Researcher: The target is 3-dehydroquinate dehydratase from Haematobacter.

Target sequence: MTRLATVAYHAGQSPDGAILSAVRGLPGVRGYVQARREDGGLALLDVADGTLVPLGGPAGSGCRLDPAALDHAAAGLQAHLTPPPSLLVLNRFGDSEAAGFGFRPLLETAVEAGIPVLLAVADTRLALWLAYAGEMGETLPCSGEAVSAWAARLVVRS

Starting minibinder: GGKFTKEELKKSFKEIKDEDKKAFAKNASQILKGMKMYAEANPEYFADISEDDIDEIFEEVFLE

Backbone model:
């Protein structure tokens, strides 16, 4: 019933690019992928309008990721669950999410509401995700084709 | 990126067990199946890690 998928990726692959290419042009998609700012710092990229939300300081600053920024972005996205999006893109399942923070509360809310969810997971954290999600999710290869095929299965044609 | 190493895999399983031994044991089947499927789909990243290695490392961590 619930549609949940993770894009598992290896260092050097771009799960953000794979997801963006797959969801571009689909109506009603909300959420974030990860991106880099011009100063090299991490940001969230809004998949609906392309705006960037800073996650930390510039590259080399020693402040790569501010956990409060992740929590703030997730809280802000909560308002977009009503009306429910056709697909919710929740960045990544990482250490913050494993500890119960970041996008994890929103992930749980969306799954309970039956909203389709897509996010990325580094292969160094894949076992952690599998321990958390159990049977709930599907693991996708890191390619736009795989994500597009999965997204196409979400659409029910009459 | 490089190849996934046996040490990285062992560390990954150990971190899960250390945080929640019951969840580690309870989800053993899903962890093993999912990791094996990922390794099968990505043989270049798991060139040094066989399916038997995945089982063996999991069991080693579980029994420690």
């Amino acid at each position: 019933m619930t549609r949940l998928a993770t894009v598992a990726y290896h260092a050097g692959q771009s799960p953000d690019g794979a997801i963006l290419s797959a969801v571009r042009g689909l109506p009603g998609v909300r959420g974030y992928v990860q991106a880099r700012r011009e100063d090299g710092g991490l940001a969230l990229l809004d998949v609906a309008d392309g705006t960037l939300v800073p996650l930390g300081g510039p590259a080399g600053s020693g402040c790569r990721l501010d956990p409060a920024a992740l929590d703030h972005a997730a809280a802000g996205l909560q308002a977009h669950l009503t009306p429910p999006p056709s697909l919710l893109v929740l960045n990544r399942f990482g250490d913050s999410e494993a500890a119960g923070f970041g996008f994890r509360p929103l992930l749980e809310t969306a799954v309970e509401a039956g909203i389709p969810v897509l996010l990325a997971v580094a292969d160094t954290r894949l076992a952690l995700w599998l321990a958390y999600a159990g049977e709930m999710g599907e693991t996708l290869p890191c390619s736009g084709e795989a994500v597009s095929a999965w997204a196409a299965r979400l659409v029910v044609r009459s | 990126g490089g190849k996934f190493t046996k040490e990285e895999l062992k560390k990954s399983f150990k971190e899960i067990k250390d945080e929640d031994k019951k969840a580690f044991a309870k989800n053993a089947s899903q962890i093993l199946k999912g990791m094996k499927m990922y390794a099968e789909a990505n043989p270049e990243y798991f060139a040094d890690i066989s399916e038997d290695d995945i089982d063996e490392i999991f069991e080693e961590v579980f029994l420690e």

Modeller: Every structure and outcome here is computed, so each verdict reflects a model's view of the interface and no laboratory measurement.

Researcher: What do S12Y and I16L do in the binder's first helix?

Modeller: The candidate ranks far lower. In the starting design, Ser12 grazes the target's Thr124 and Ala127, while Ile16 rests against Ala127 and Leu128. Afterwards, the model cannot place the binder reliably. Tyrosine may crowd the site, or leucine may fit differently, but their effects cannot be separated.

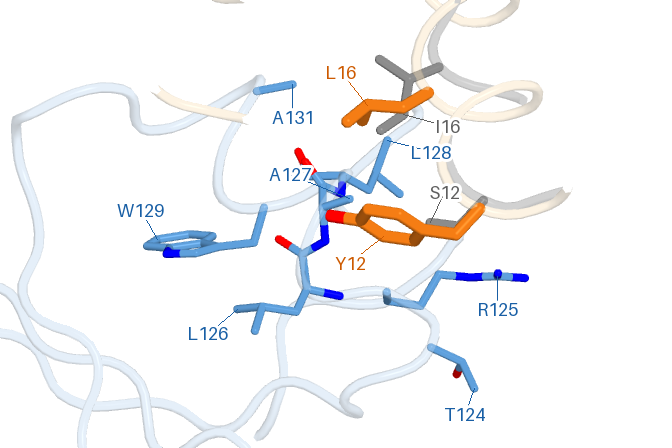
I16L and S12Y overlaid on the earlier pose near target Thr124, Ala127 and Leu128, with old side chains gray, new ones orange and target residues blue. The close-ups each come from a single predicted structure, whose polar contacts are dashed; some don't hold up in repeat predictions, and the text doesn't count them.

Researcher: How about E15D, I16V, I31A and G34L together?

Modeller: That is a much poorer predicted binder, with no dependable pose. Originally, binder Glu15 forms a salt bridge with target Arg125, Ile31 lies against target Leu130 and Ala131, and Gly34 skims Leu130. The candidate shortens three contacting side chains and adds bulk at the glycine; any of these could be responsible.

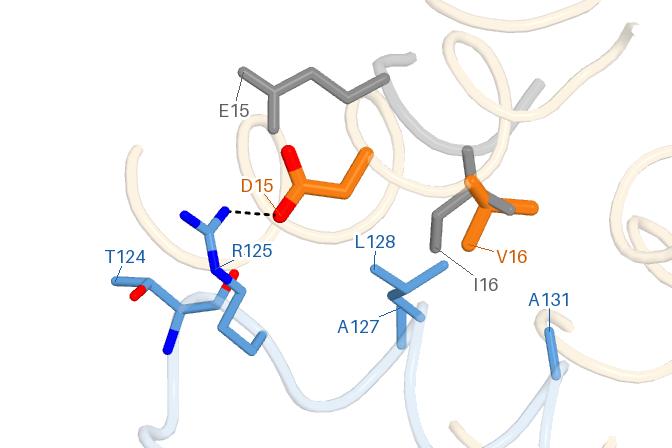
I16V and E15D near target Arg125, Ala127 and Leu128.

Researcher: And F13I alone?

Modeller: It is predicted to be severely damaging. The binder's Phe13 sits against target Ala127, and with isoleucine the docking becomes uncertain. A broad ring may cover that small methyl group, or support the binder's fold, better than a branched chain.

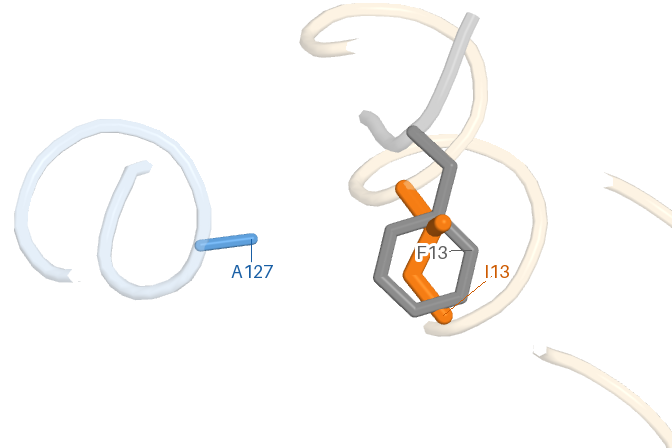
F13I beside target Ala127.

Researcher: What happens with Y38F and Y45N?

Modeller: The pair underperforms badly in silico. Binder Tyr38, in the second helix, contacts target Ala8, Asp123 and Leu126 and hydrogen-bonds to Asp123. Tyr45, in the following loop, leans on target His10. One loses its hydroxyl and the other its ring, and no reliable pose remains to show which matters.

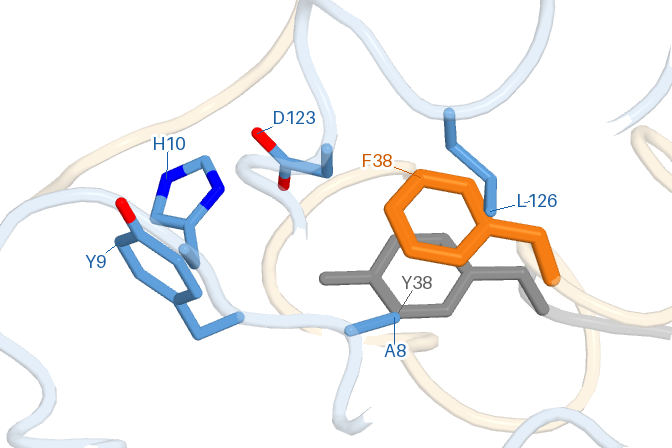
Y38F overlaid on the earlier pose near target Ala8, His10, Asp123 and Leu126.

Researcher: What about A41E in the second helix?

Modeller: It ranks far lower, and the binder's placement is unresolved. Its Ala41 has no consistent target contact here, so the contacts do not explain the result.

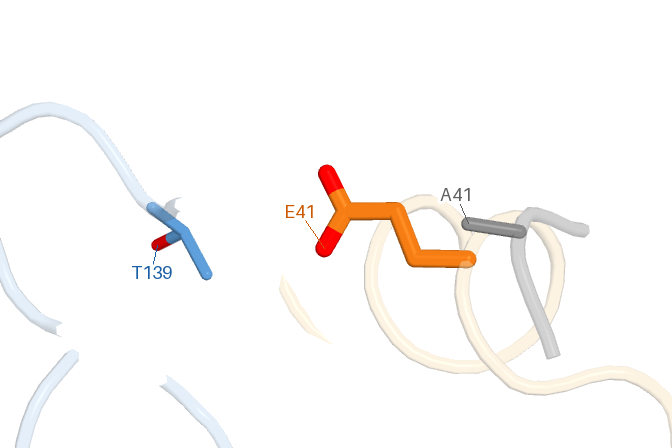
A41E overlaid on the earlier pose near target Thr139.

Researcher: How does N27Y fare?

Modeller: By the model, it is much less likely to bind. Binder Asn27 touches target Ala131 and hydrogen-bonds to its backbone. No convincing pose emerges with tyrosine, which suggests that a compact amide suits this spot better than a large ring.

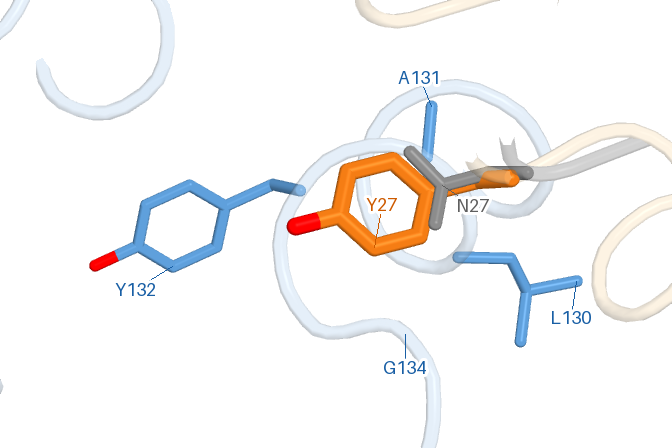
N27Y overlaid on the earlier pose near target Ala131 and Gly134.

Researcher: And M35L?

Modeller: The substitution is predicted to be very damaging. Binder Met35 spans target Leu126, Ala127 and Leu130, whereas the leucine version has no trustworthy docking. Both residues are hydrophobic, so methionine's flexible, unbranched shape may be what matters.

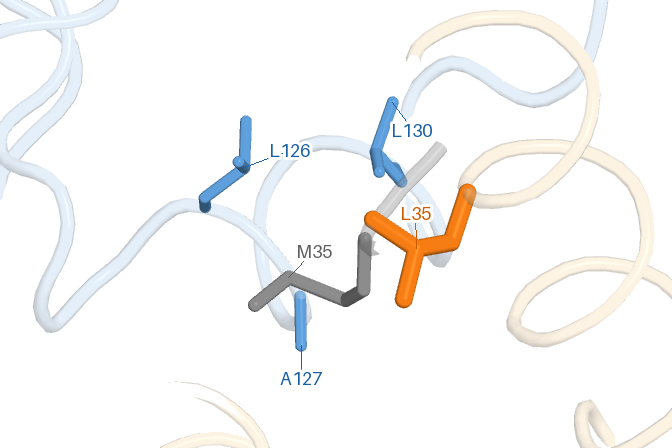
M35L beside target Leu126, Ala127 and Leu130.

Researcher: What comes of G2L with S12Q?

Modeller: This candidate ranks higher and becomes the incumbent. Binder Leu2 keeps glycine's backbone hydrogen bond to target His10. Gln12 reaches further than serine, bonding to the backbone of target Asp123 and Ala127 and settling against Thr124 and Ala127. Binder Ile16 also gains target Ala131, while Glu15 loses its salt bridge. The added contacts may help, though neither substitution is isolated.

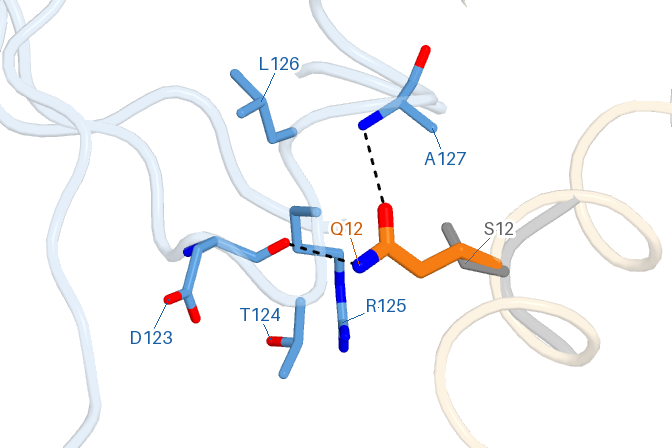
S12Q near target Asp123, Thr124 and Ala127.

Researcher: On that incumbent, what do I31V and Y38M do?

Modeller: They make a far poorer predicted binder that the model cannot dock with confidence. Valine shortens the side chain facing target Leu130 and Ala131, while methionine removes the ring and hydroxyl beside target Asp123. Either loss could account for it.

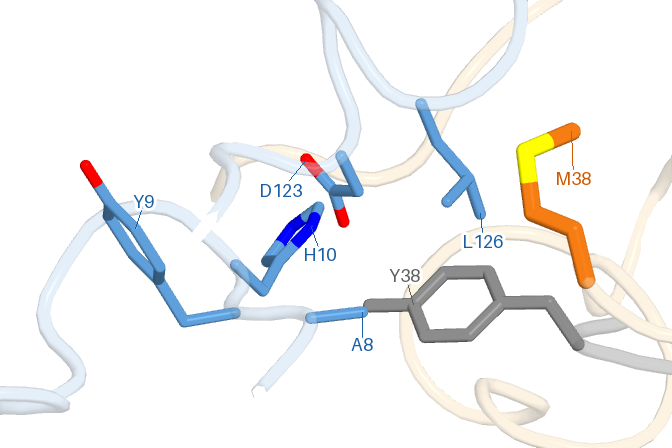
Y38M overlaid on the earlier pose near target Ala8, Asp123 and Leu126.

Researcher: What does A41E do in this background?

Modeller: It again ranks far lower, without a settled pose. Binder Ala41 still lacks a stable target contact, so the cause remains unclear, although glutamate's size or charge could be unwelcome.

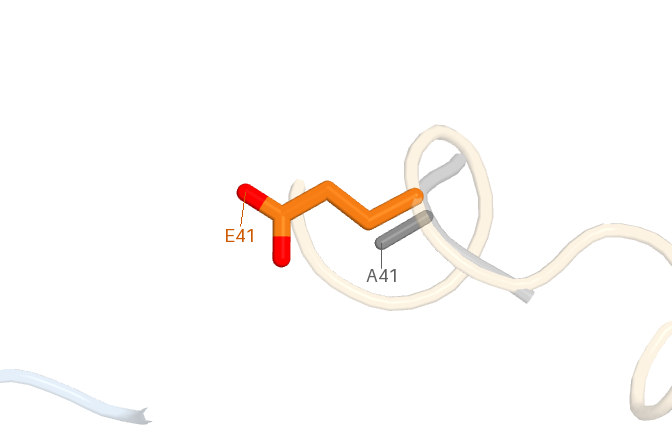
A41E overlaid on the earlier pose, with no target residue close enough to be drawn.

Researcher: How do F4M, Q12S, I16V and E19F fare together?

Modeller: They outperform the incumbent in silico, and all four carry forward. Binder Glu19 has no regular target partner, but Phe19 reaches target Ala98 and Leu128, and binder Leu2 gains target Ala11. Other contacts thin out: Met4 and Ser12 only brush the target, Val16 keeps Ala127 and Leu128 but loses Ala131, and Met35 leaves Ala127 and Leu130. Covering nonpolar surface with the new ring is a plausible benefit, but the credit belongs to the group.

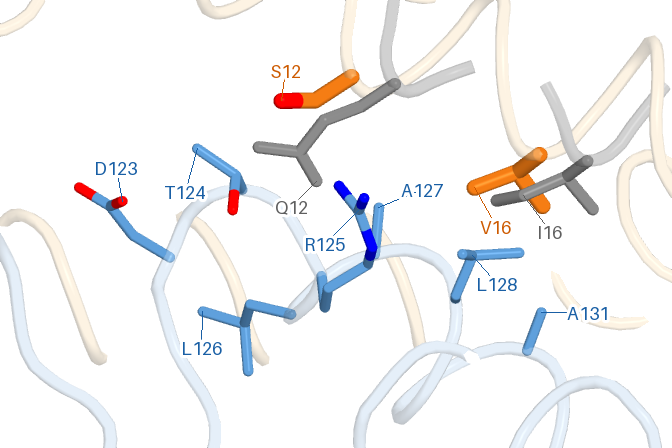
Q12S and I16V near target Asp123, Thr124, Ala127 and Leu128.

Researcher: What if S12Q is now made alone?

Modeller: It is tolerated in the prediction, ranking about the same, so serine stays. Glutamine turns light contact into a hydrogen bond with the backbone of target Asp123 and a closer fit against Thr124. Binder Tyr38 loses its bond to Asp123 and gains one to target His10, which binder Asn42 now touches too. Extra contacts at position 12 need not improve the ranking.

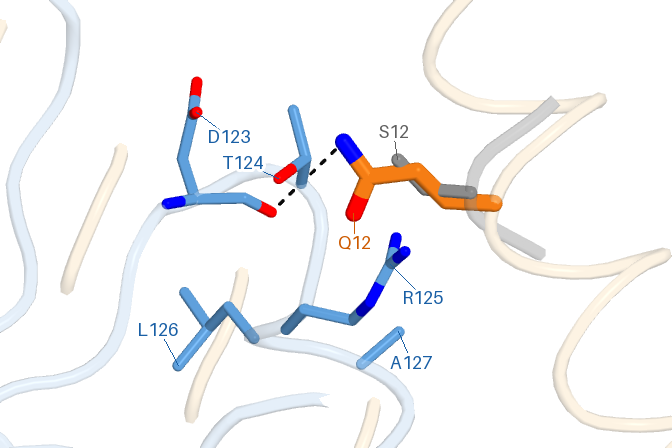
S12Q beside target Asp123 and Thr124.

Researcher: And N27I with Y38L?

Modeller: That candidate is far less likely to bind, by the model. Binder Ile27 still touches target Ala131 but cannot make asparagine's backbone bond. Leu38 keeps target Ala8, Asp123 and Leu126, yet loses Tyr9 and the hydrogen bonds to His10 and Asp123. Contacts also shift elsewhere, with binder Phe19 leaving target Leu128. I infer that hydrophobic contact alone is insufficient at one or both positions.

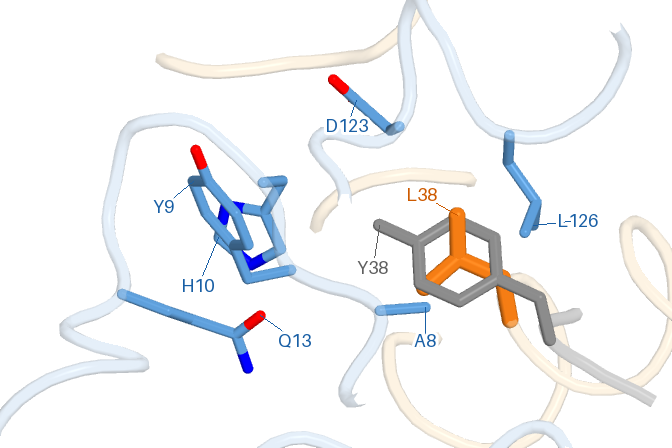
Y38L near target Ala8, Tyr9, His10, Asp123 and Leu126.

Researcher: What about S12G, F13L, I31L and G34M?

Modeller: The combination ranks far lower and yields no credible pose. It removes the binder's ring at target Ala127, reshapes the side chain against Leu130 and Ala131, and adds bulk where Gly34 skims Leu126 and Leu130. Glycine at position 12 could also loosen the helix. No single cause is established.

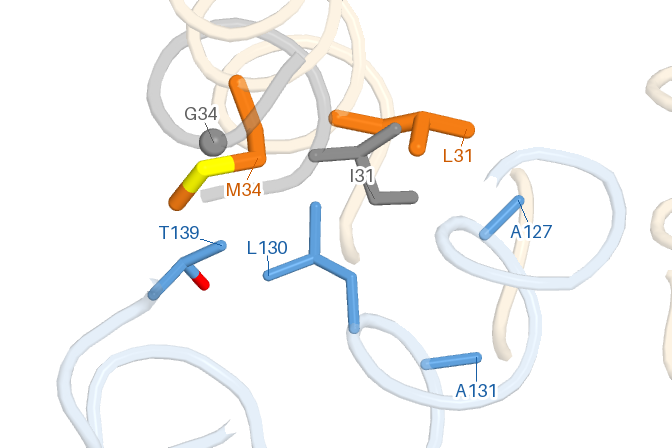
I31L and G34M near target Ala127, Leu130 and Ala131.

Researcher: How do V16Y, F19W, A41G and N42E turn out?

Modeller: They underperform by a wide margin in silico. Binder Tyr16 adds target Ala131, Trp19 keeps Ala98 and Leu128, and Glu42 retains a hydrogen bond to Gln13 while adding one to the Cys142 backbone. However, Gly41 has little of alanine's contact with target Pro141, and binder Leu2, Gln30 and Ile31 each lose contact. The larger rings might prop the helices away from the target, but that is unproven.

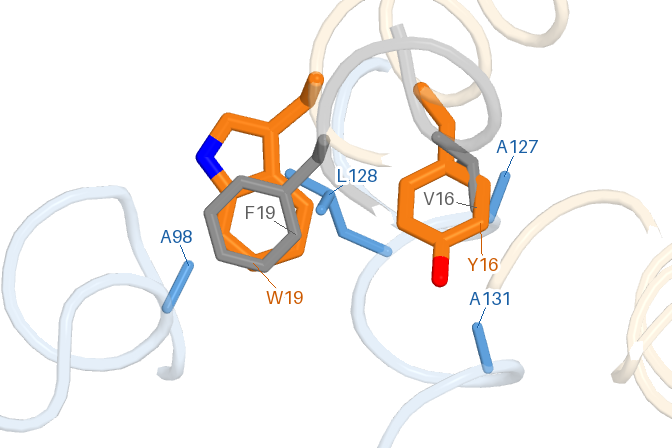
V16Y and F19W near target Ala98, Ala127, Leu128 and Ala131.

Researcher: What does V16A do by itself?

Modeller: It is predicted to be advantageous, giving a new incumbent. Binder Ala16 still meets target Ala127 and Leu128. Around it, binder Phe19 gains target Tyr132, Ile31 gains Ala127, and Asn27 shifts its side-chain packing from Ala131 to Gly134. The smaller residue may let its neighbours settle closer to the target.

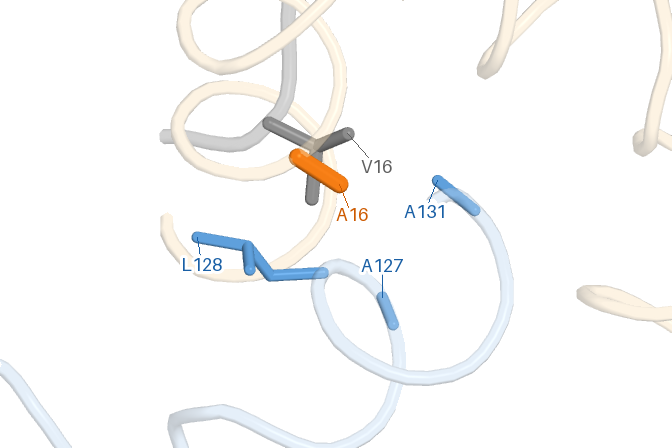
V16A beside target Ala127, Leu128 and Ala131.

Researcher: And N42D, in the loop after the second helix?

Modeller: Its predicted effect is neutral, so the incumbent stands. Binder Asp42 keeps asparagine's hydrogen bond to target Gln13 and adds one to His10. Binder Met4 gains target Asp123, while Tyr38 loses its bond there. These changes may offset one another.

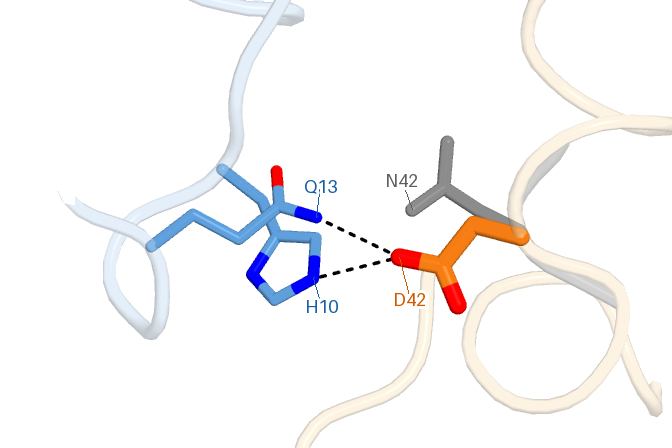
N42D beside target His10 and Gln13.

Researcher: Which design is best overall?

Modeller: The V16A candidate, which ranks far higher than the start and has a confidently predicted interface. Relative to the start, it carries G2L, F4M, I16A and E19F.

Final sequence: GLKMTKEELKKSFKEAKDFDKKAFAKNASQILKGMKMYAEANPEYFADISEDDIDEIFEEVFLE

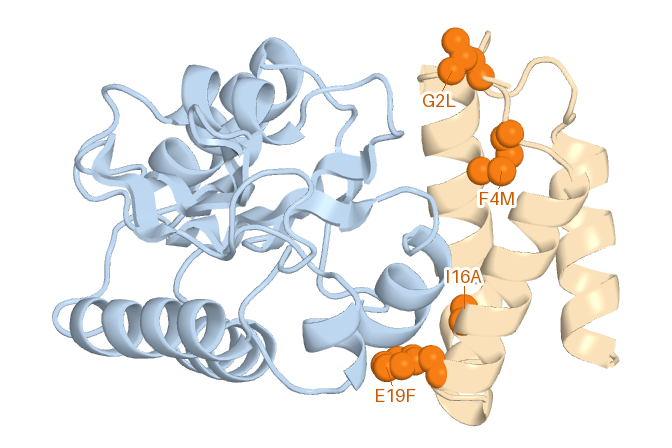
The final complex, with the target pale blue, the binder pale orange and side chains that differ from the start as orange spheres.

Researcher: What does this target want from a binder?

Modeller: The predictions favor close hydrophobic coverage of the target helix from Leu126 to Tyr132. On the binder, that means a ring at Phe13, flexible Met35, branched Ile31 and a small Ala16, with Phe19 extending to target Ala98 and Tyr132. Polar contacts frame this patch: binder Asn27 bonds to the Ala131 backbone, Gln30 to Glu135, Glu15 to Arg125 and Asn42 to Gln13. Binder Tyr38 and Tyr45 provide rings and hydroxyls around target His10 and Asp123. Position 12 accepts serine or glutamine, and position 42 asparagine or aspartate.

The clearest things to avoid, by the model, are F13I, N27Y, M35L and A41E, each very damaging alone. Replacing binder Ile31 or Tyr38, enlarging Gly34 and putting a ring at position 16 also look risky, though that evidence comes only from combined substitutions.